Editing a nanobody against a CAP-Gly domain-containing protein

The target is a CAP-Gly domain-containing protein from Micromonosporaceae, possibly just one domain of it: MDRDDADRYPYRDRDLERVRPSELRVGDLVAHAGPAGSRMYCGDPVTFVAWAGFDPTWNCDTYRVEYRARWGEGYFVNPDRMHVYRVKTASEA

The starting nanobody, numbered sequentially along its chain, is: QVQLQESGGGLVQPGGSLRLSCAASGSIASYPNVGWYRQAPGKQREPVAISDFLGGTDYAEPVKGRFTISRDNAQNKVYLQMNSLKPEDTAVYYCWLQRWLSPDFSWGQGTQVTVSS

A model of the two together, with the target as the first chain:
Amino acid sequence: MDRDDADRYPYRDRDLERVRPSELRVGDLVAHAGPAGSRMYCGDPVTFVAWAGFDPTWNCDTYRVEYRARWGEGYFVNPDRMHVYRVKTASEA
Amino acid sequence: QVQLQESGGGLVQPGGSLRLSCAASGSIASYPNVGWYRQAPGKQREPVAISDFLGGTDYAEPVKGRFTISRDNAQNKVYLQMNSLKPEDTAVYYCWLQRWLSPDFSWGQGTQVTVSS
Repeated sequence: MDRDDADRYPYRDRDLERVRPSELRVGDLVAHAGPAGSRMYCGDPVTFVAWAGFDPTWNCDTYRVEYRARWGEGYFVNPDRMHVYRVKTASEA
Repeated sequence: QVQLQESGGGLVQPGGSLRLSCAASGSIASYPNVGWYRQAPGKQREPVAISDFLGGTDYAEPVKGRFTISRDNAQNKVYLQMNSLKPEDTAVYYCWLQRWLSPDFSWGQGTQVTVSS
């Protein structure tokens, strides 16, 4: 395991929570995998979330989500049933 | 760039079972969502099942309780176990992968499933 990878991808499975695209808010960190099979993740800050139409096939709304990654800006458009993972926020517990 | 090839389709009687396989030319551990779509003649392609990289799943209503998606990251394969098959399940089944946090999907060439007496 490359130690630079651990610094770039500090999160692990337990740090992630499964969410619908509609639950994302600007500033949330969406998880993006590091090296294949490593189960190490970074968090890319969400910069924009908007309704992108209803998908009659999945019978749910779709959402466009934009984010900033280390390599540049990206986006995805997912039906709300196609979950993603975000980094858990620090709990007050 | 990942190439996908489905297999395991065929002709089966109502109430029967089939297991579809999807072989990927590269690592599927790097793809957050994998899944299956199907397309019956004269109909639009419709989603069937999703598996995410941490074991979460979701299914289209017509197949809930009958179909099970799974993934084998070590062999770079995705599976669809289809039980209690019905004539309305007749379709070409396509596997797909979604790149990490991307609107782009890769799709396979499809495998035919026919449910008939």

Every structure and every effect on binding described here is a computational prediction, not a measurement.

Q: What happens when the nanobody takes the edit F53L in CDR2?

A: Predicted binding is improved, and this candidate becomes the baseline. F53 rests against the target's L16, Y41 and Y85. Leucine gives up L16 but keeps both tyrosines, and the nanobody's neighboring L54 now reaches Y41 too. The smaller hydrophobic side chain may let the loop settle better, even though L101 in CDR3 loses its contacts with target V30 and H32 and its backbone hydrogen bond to Y67.

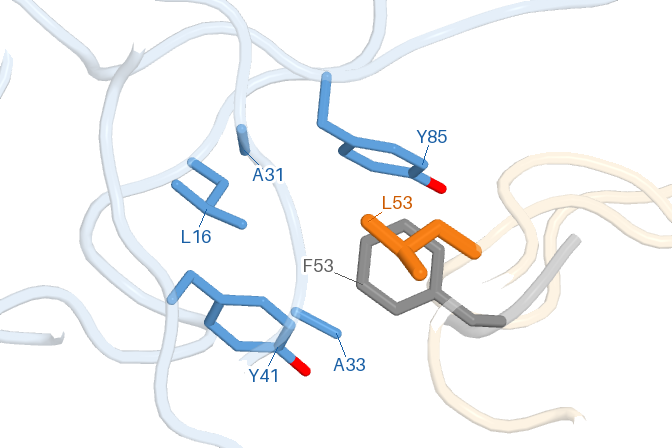
F53L beside target L16, A31, A33, Y41 and Y85, with the old side chain gray, the new one orange and target residues blue. Each close-up shows one of several predicted models, with close polar atoms joined by dashes; only those that persist from model to model count as bonds in the text.

Q: How does L53Y compare with this baseline?

A: Predicted affinity decreases, so leucine stays. Tyrosine contacts target Y41 but loses Y85, and the nanobody's L54 leaves Y41. Recovery of L101's lost contacts does not compensate. An aromatic ring seems to suit this spot less well than leucine.

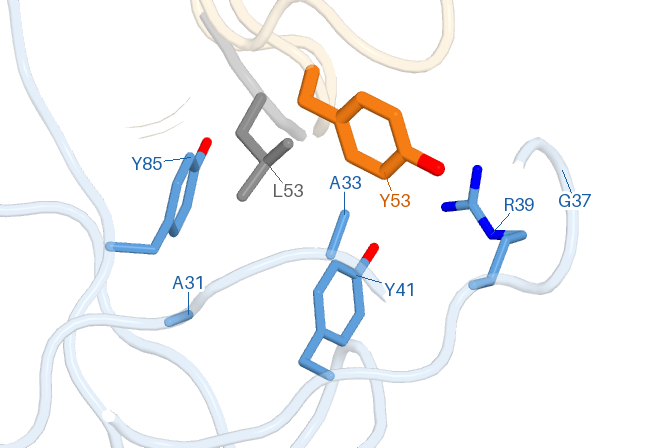
L53Y with target A31, A33, G37, R39, Y41 and Y85.

Q: What does W100F do in CDR3?

A: It is predicted to boost binding and joins F53L in the baseline. Tryptophan lies against target H32, whereas phenylalanine only grazes H32 and Y67. Next door, the nanobody's L101 regains its backbone hydrogen bond to Y67. The benefit may come from giving the loop room, since the new ring itself makes little contact.

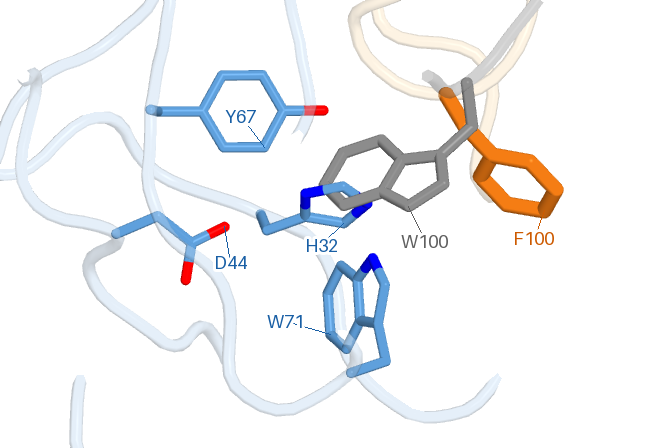
W100F near target H32, D44, Y67 and W71.

Q: What about G56W in CDR2?

A: Predicted binding is reduced, and glycine remains. G56 sits at the fringe of target R18 and Y85. Tryptophan presses against R18, but the nanobody's D52 loses its salt bridge to that arginine, and L54 loses target L16. The new contact apparently costs more than it supplies.

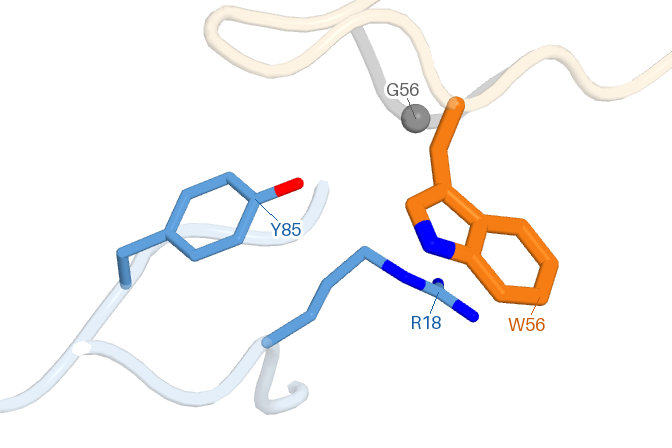
G56W with target R18 and Y85.

Q: How does the candidate with Q98N, in CDR3, fare?

A: Predicted affinity decreases sharply, so the edit is dropped. Both amides hydrogen-bond to target N78, but with asparagine the nanobody's L101 loses both its packing and its backbone hydrogen bond with target Y67. Reaching N78 with a shorter side chain may pull the loop out of place.

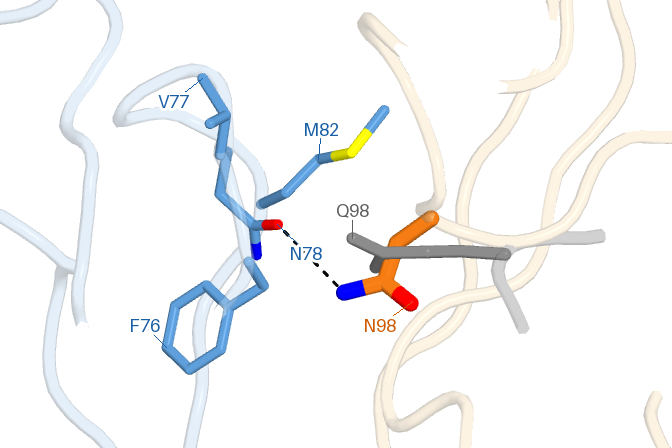
Q98N among target F76, V77, N78 and M82.

Q: What follows from D52G in CDR2?

A: Predicted binding is greatly reduced, and the baseline stands. Aspartate forms a salt bridge with target R18 while hydrogen-bonding to and lying against Y85. Glycine, with no side chain, retains only a faint touch on Y85. New backbone hydrogen bonds from the nanobody's L53 and L54 to Y85 do not make up the loss.

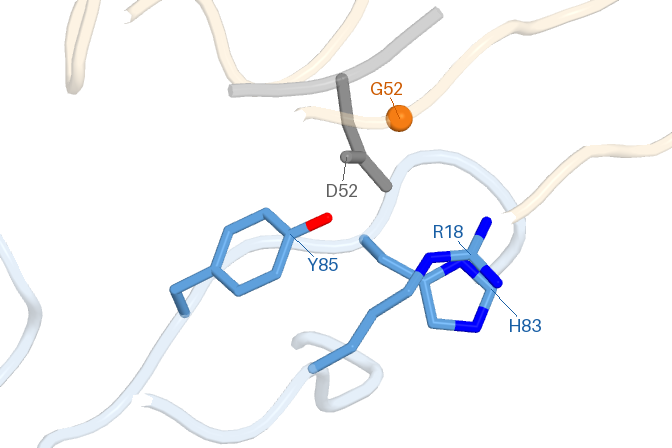
D52G with target R18, H83 and Y85.

Q: And L53D, one position along?

A: This edit is predicted to diminish binding strongly and is set aside. Aspartate gains a salt bridge to target R39 but abandons leucine's contacts with Y41 and Y85. Covering those rings appears to matter more than pairing charges.

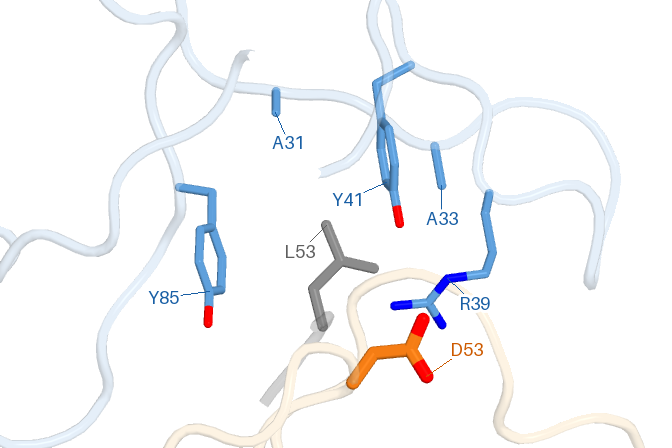
L53D with target A31, A33, R39, Y41 and Y85.

Q: What is the effect of L54R, also in CDR2?

A: Predicted binding is essentially unchanged, so the baseline keeps leucine. L54 lies against target D13, L16, Y41 and Y85. Arginine keeps all but Y41, adding a salt bridge to D13 and a hydrogen bond to its backbone. The nanobody's L101 also gains a backbone hydrogen bond to target H32 and contact with V84. These gains may be offset by the lost Y41 contact and the cost of stripping water from charged groups.

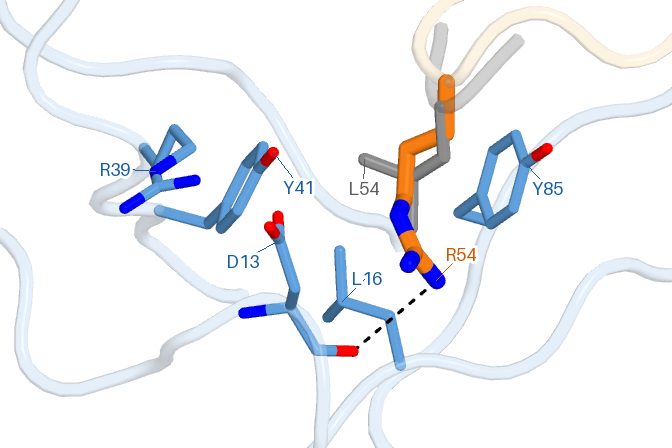
L54R beside target D13, L16, R39, Y41 and Y85.

Q: What does D52E do?

A: Predicted affinity decreases steeply, and aspartate stays. Glutamate preserves the salt bridge to target R18, but its hydrogen bond and packing move from Y85 to H83. This outcome comes despite a new backbone hydrogen bond from the nanobody's L54 to Y85 and new contacts from F100 to target A31 and A33. Charge alone seems insufficient, and side-chain length probably matters too.

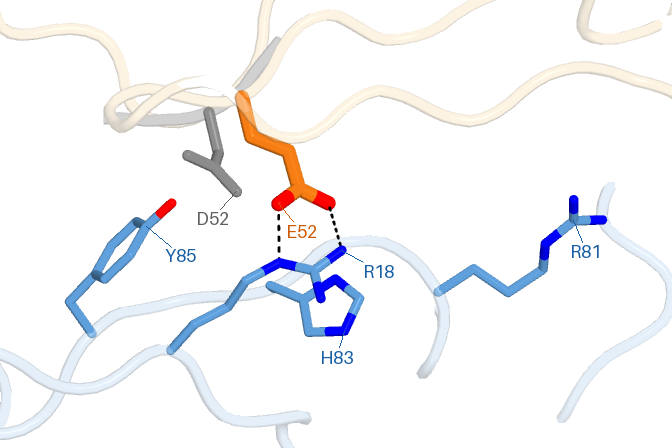
D52E with target R18, R81, H83 and Y85.

Q: How does G55Y in CDR2 turn out?

A: Predicted binding is severely reduced, and the edit is discarded. Glycine just brushes target Y85. With tyrosine the complex cannot be modelled reliably, so no new contacts can be described. The loop may need glycine's small size or its backbone freedom.

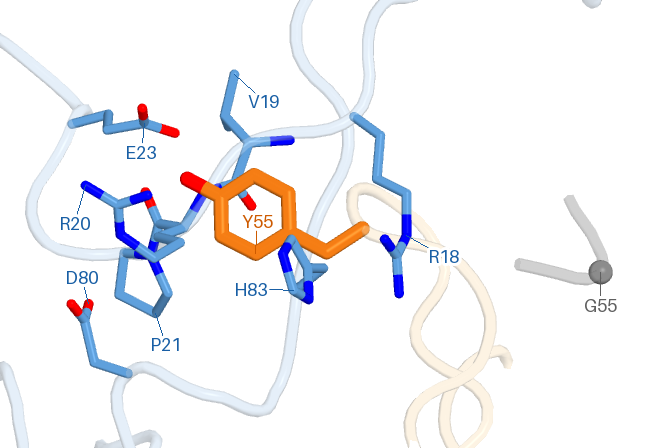
G55Y laid onto the baseline's pose, with target R18, V19, R20, P21, E23, D80 and H83.

Q: What happens with L101G in CDR3?

A: The edit is predicted to diminish binding, so leucine remains. Glycine keeps the backbone hydrogen bond to target Y67 but gives up leucine's packing against V30, H32, Y67 and F76. The nanobody's N33 also loses a hydrogen bond to the backbone of target H83. Leucine's bulk likely helps by covering this largely nonpolar patch.

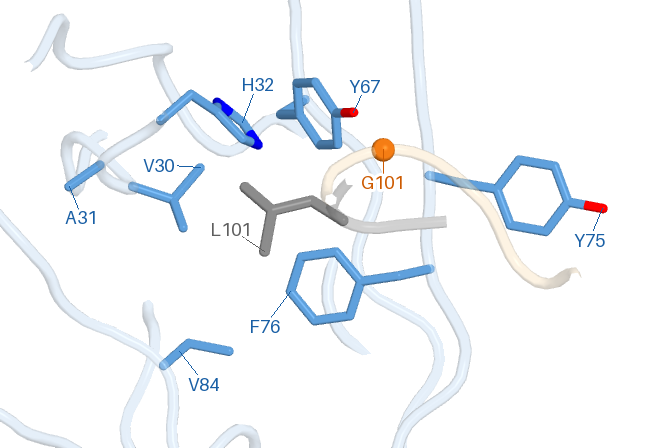
L101G among target V30, A31, H32, Y67, Y75, F76 and V84.

Q: Where does L53E leave the design?

A: Predicted affinity decreases substantially, and the baseline holds. Where leucine sits firmly against target Y41 and Y85, glutamate only skims them and A33. The nanobody's I50 also loses target M82. As with aspartate, a negative charge seems a poor substitute for hydrophobic contact here.

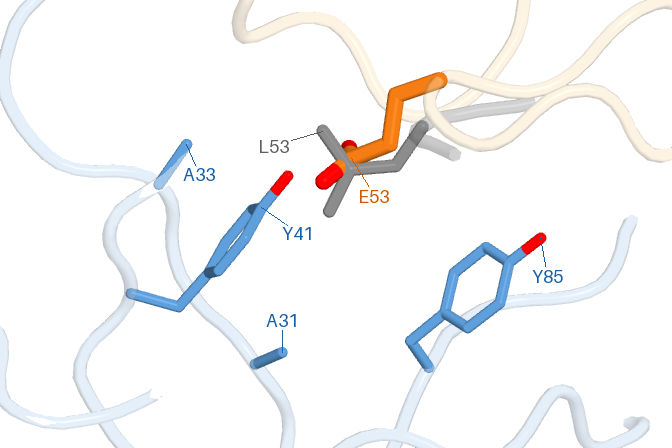
L53E with target A31, A33, Y41 and Y85.

Q: What does N33H do in CDR1?

A: Predicted binding is improved, and the edit joins F53L and W100F in the baseline. Histidine, like asparagine, rests on target M82 and hydrogen-bonds to the backbone of H83. Its ring may fit the methionine more snugly, but the contacts themselves do not explain the gain.

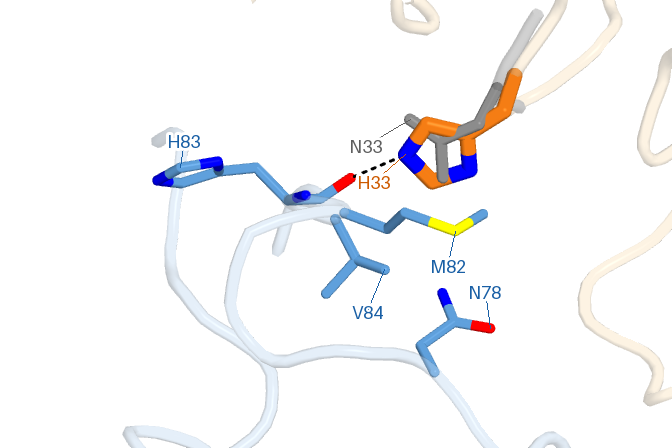
N33H near target N78, M82, H83 and V84.

Q: How does W96Y in CDR3 compare?

A: Predicted binding stays about level, and tryptophan is retained. W96 sits against target M82, while tyrosine only grazes M82 and W58. That contact may be dispensable because the nanobody's H33, I50 and F105 also surround the methionine.

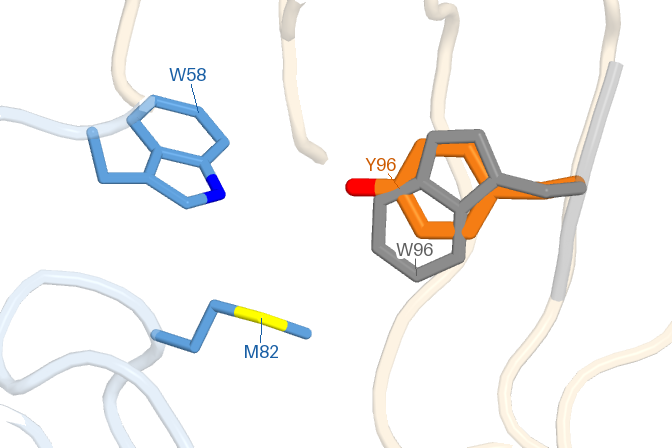
W96Y with target W58 and M82.

Q: What is the result of D52N?

A: Predicted binding is sharply reduced, so aspartate stays. Asparagine is similar in size and still lies against target Y85, but loses both the hydrogen bond to it and the salt bridge to R18. Together with the glycine and glutamate candidates, this suggests that the site needs aspartate's charge and reach together.

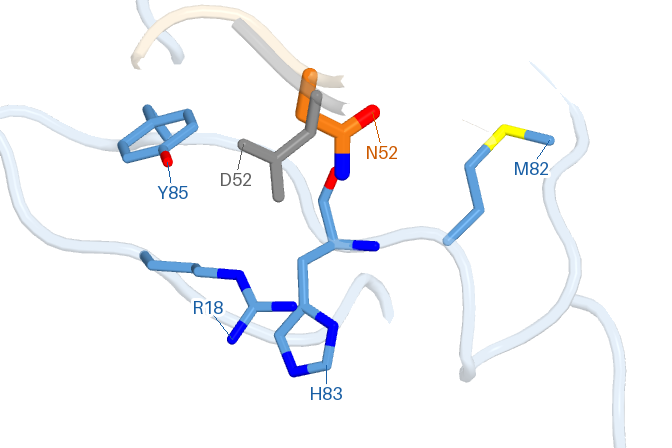
D52N with target R18, M82, H83 and Y85.

Q: What does L53Y do now that the baseline carries W100F and N33H?

A: Predicted affinity again decreases, and leucine is kept. This time tyrosine holds both target Y41 and Y85, adding contact with A33 and a hydrogen bond to the backbone of A31. These contacts do not explain the decline, although it agrees with the earlier preference for leucine over aromatic rings.

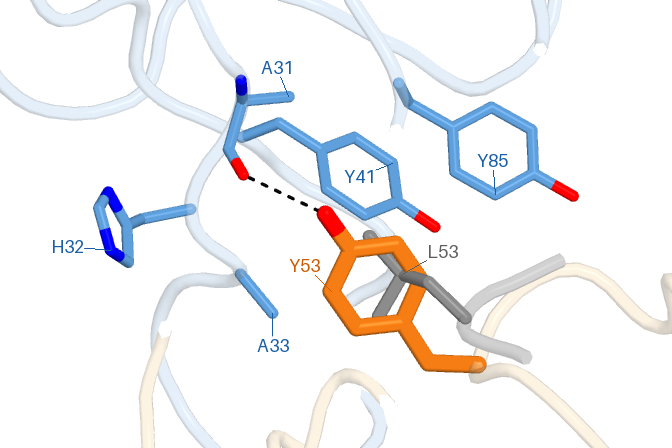
L53Y with target A31, H32, A33, Y41 and Y85.

The best design carries N33H, F53L and W100F. Its predicted binding is greatly improved over the start, and its interface is modelled with confidence.

Its sequence is: QVQLQESGGGLVQPGGSLRLSCAASGSIASYPHVGWYRQAPGKQREPVAISDLLGGTDYAEPVKGRFTISRDNAQNKVYLQMNSLKPEDTAVYYCWLQRFLSPDFSWGQGTQVTVSS

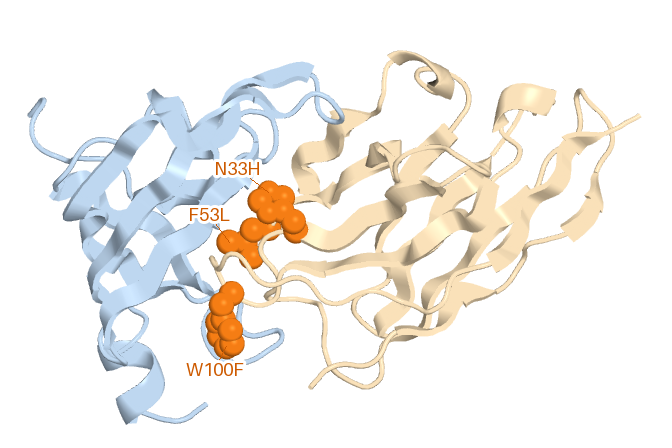
The whole final complex, with the target pale blue, the nanobody pale orange and the side chains that differ from the start as orange spheres.

In CDR2, the predictions favor aspartate at 52 to engage target R18 and Y85, and a medium-sized hydrophobic side chain, leucine, at 53 against Y41 and Y85. Position 54 accepts leucine or arginine beside target D13 and L16. In CDR3, they favor glutamine at 98 to reach target N78, phenylalanine over tryptophan at 100, and leucine at 101 to cover the patch around target Y67 and F76. Histidine is preferred at 33 in CDR1, against target M82 and the backbone of H83, while 96 tolerates either tryptophan or tyrosine.

Other modelled contacts go untested: the nanobody's Y37, P47 and I50 meet target W58, its D58 and Y59 hold target R81, and its P103 rests on target Y75.

The predictions argue against replacing the nanobody's D52, putting acidic or aromatic residues at 53, placing bulky rings at glycines 55 and 56, or shortening 98 and 101. They favor preserving the fit of the loops over adding a salt bridge or a larger side chain for its own sake.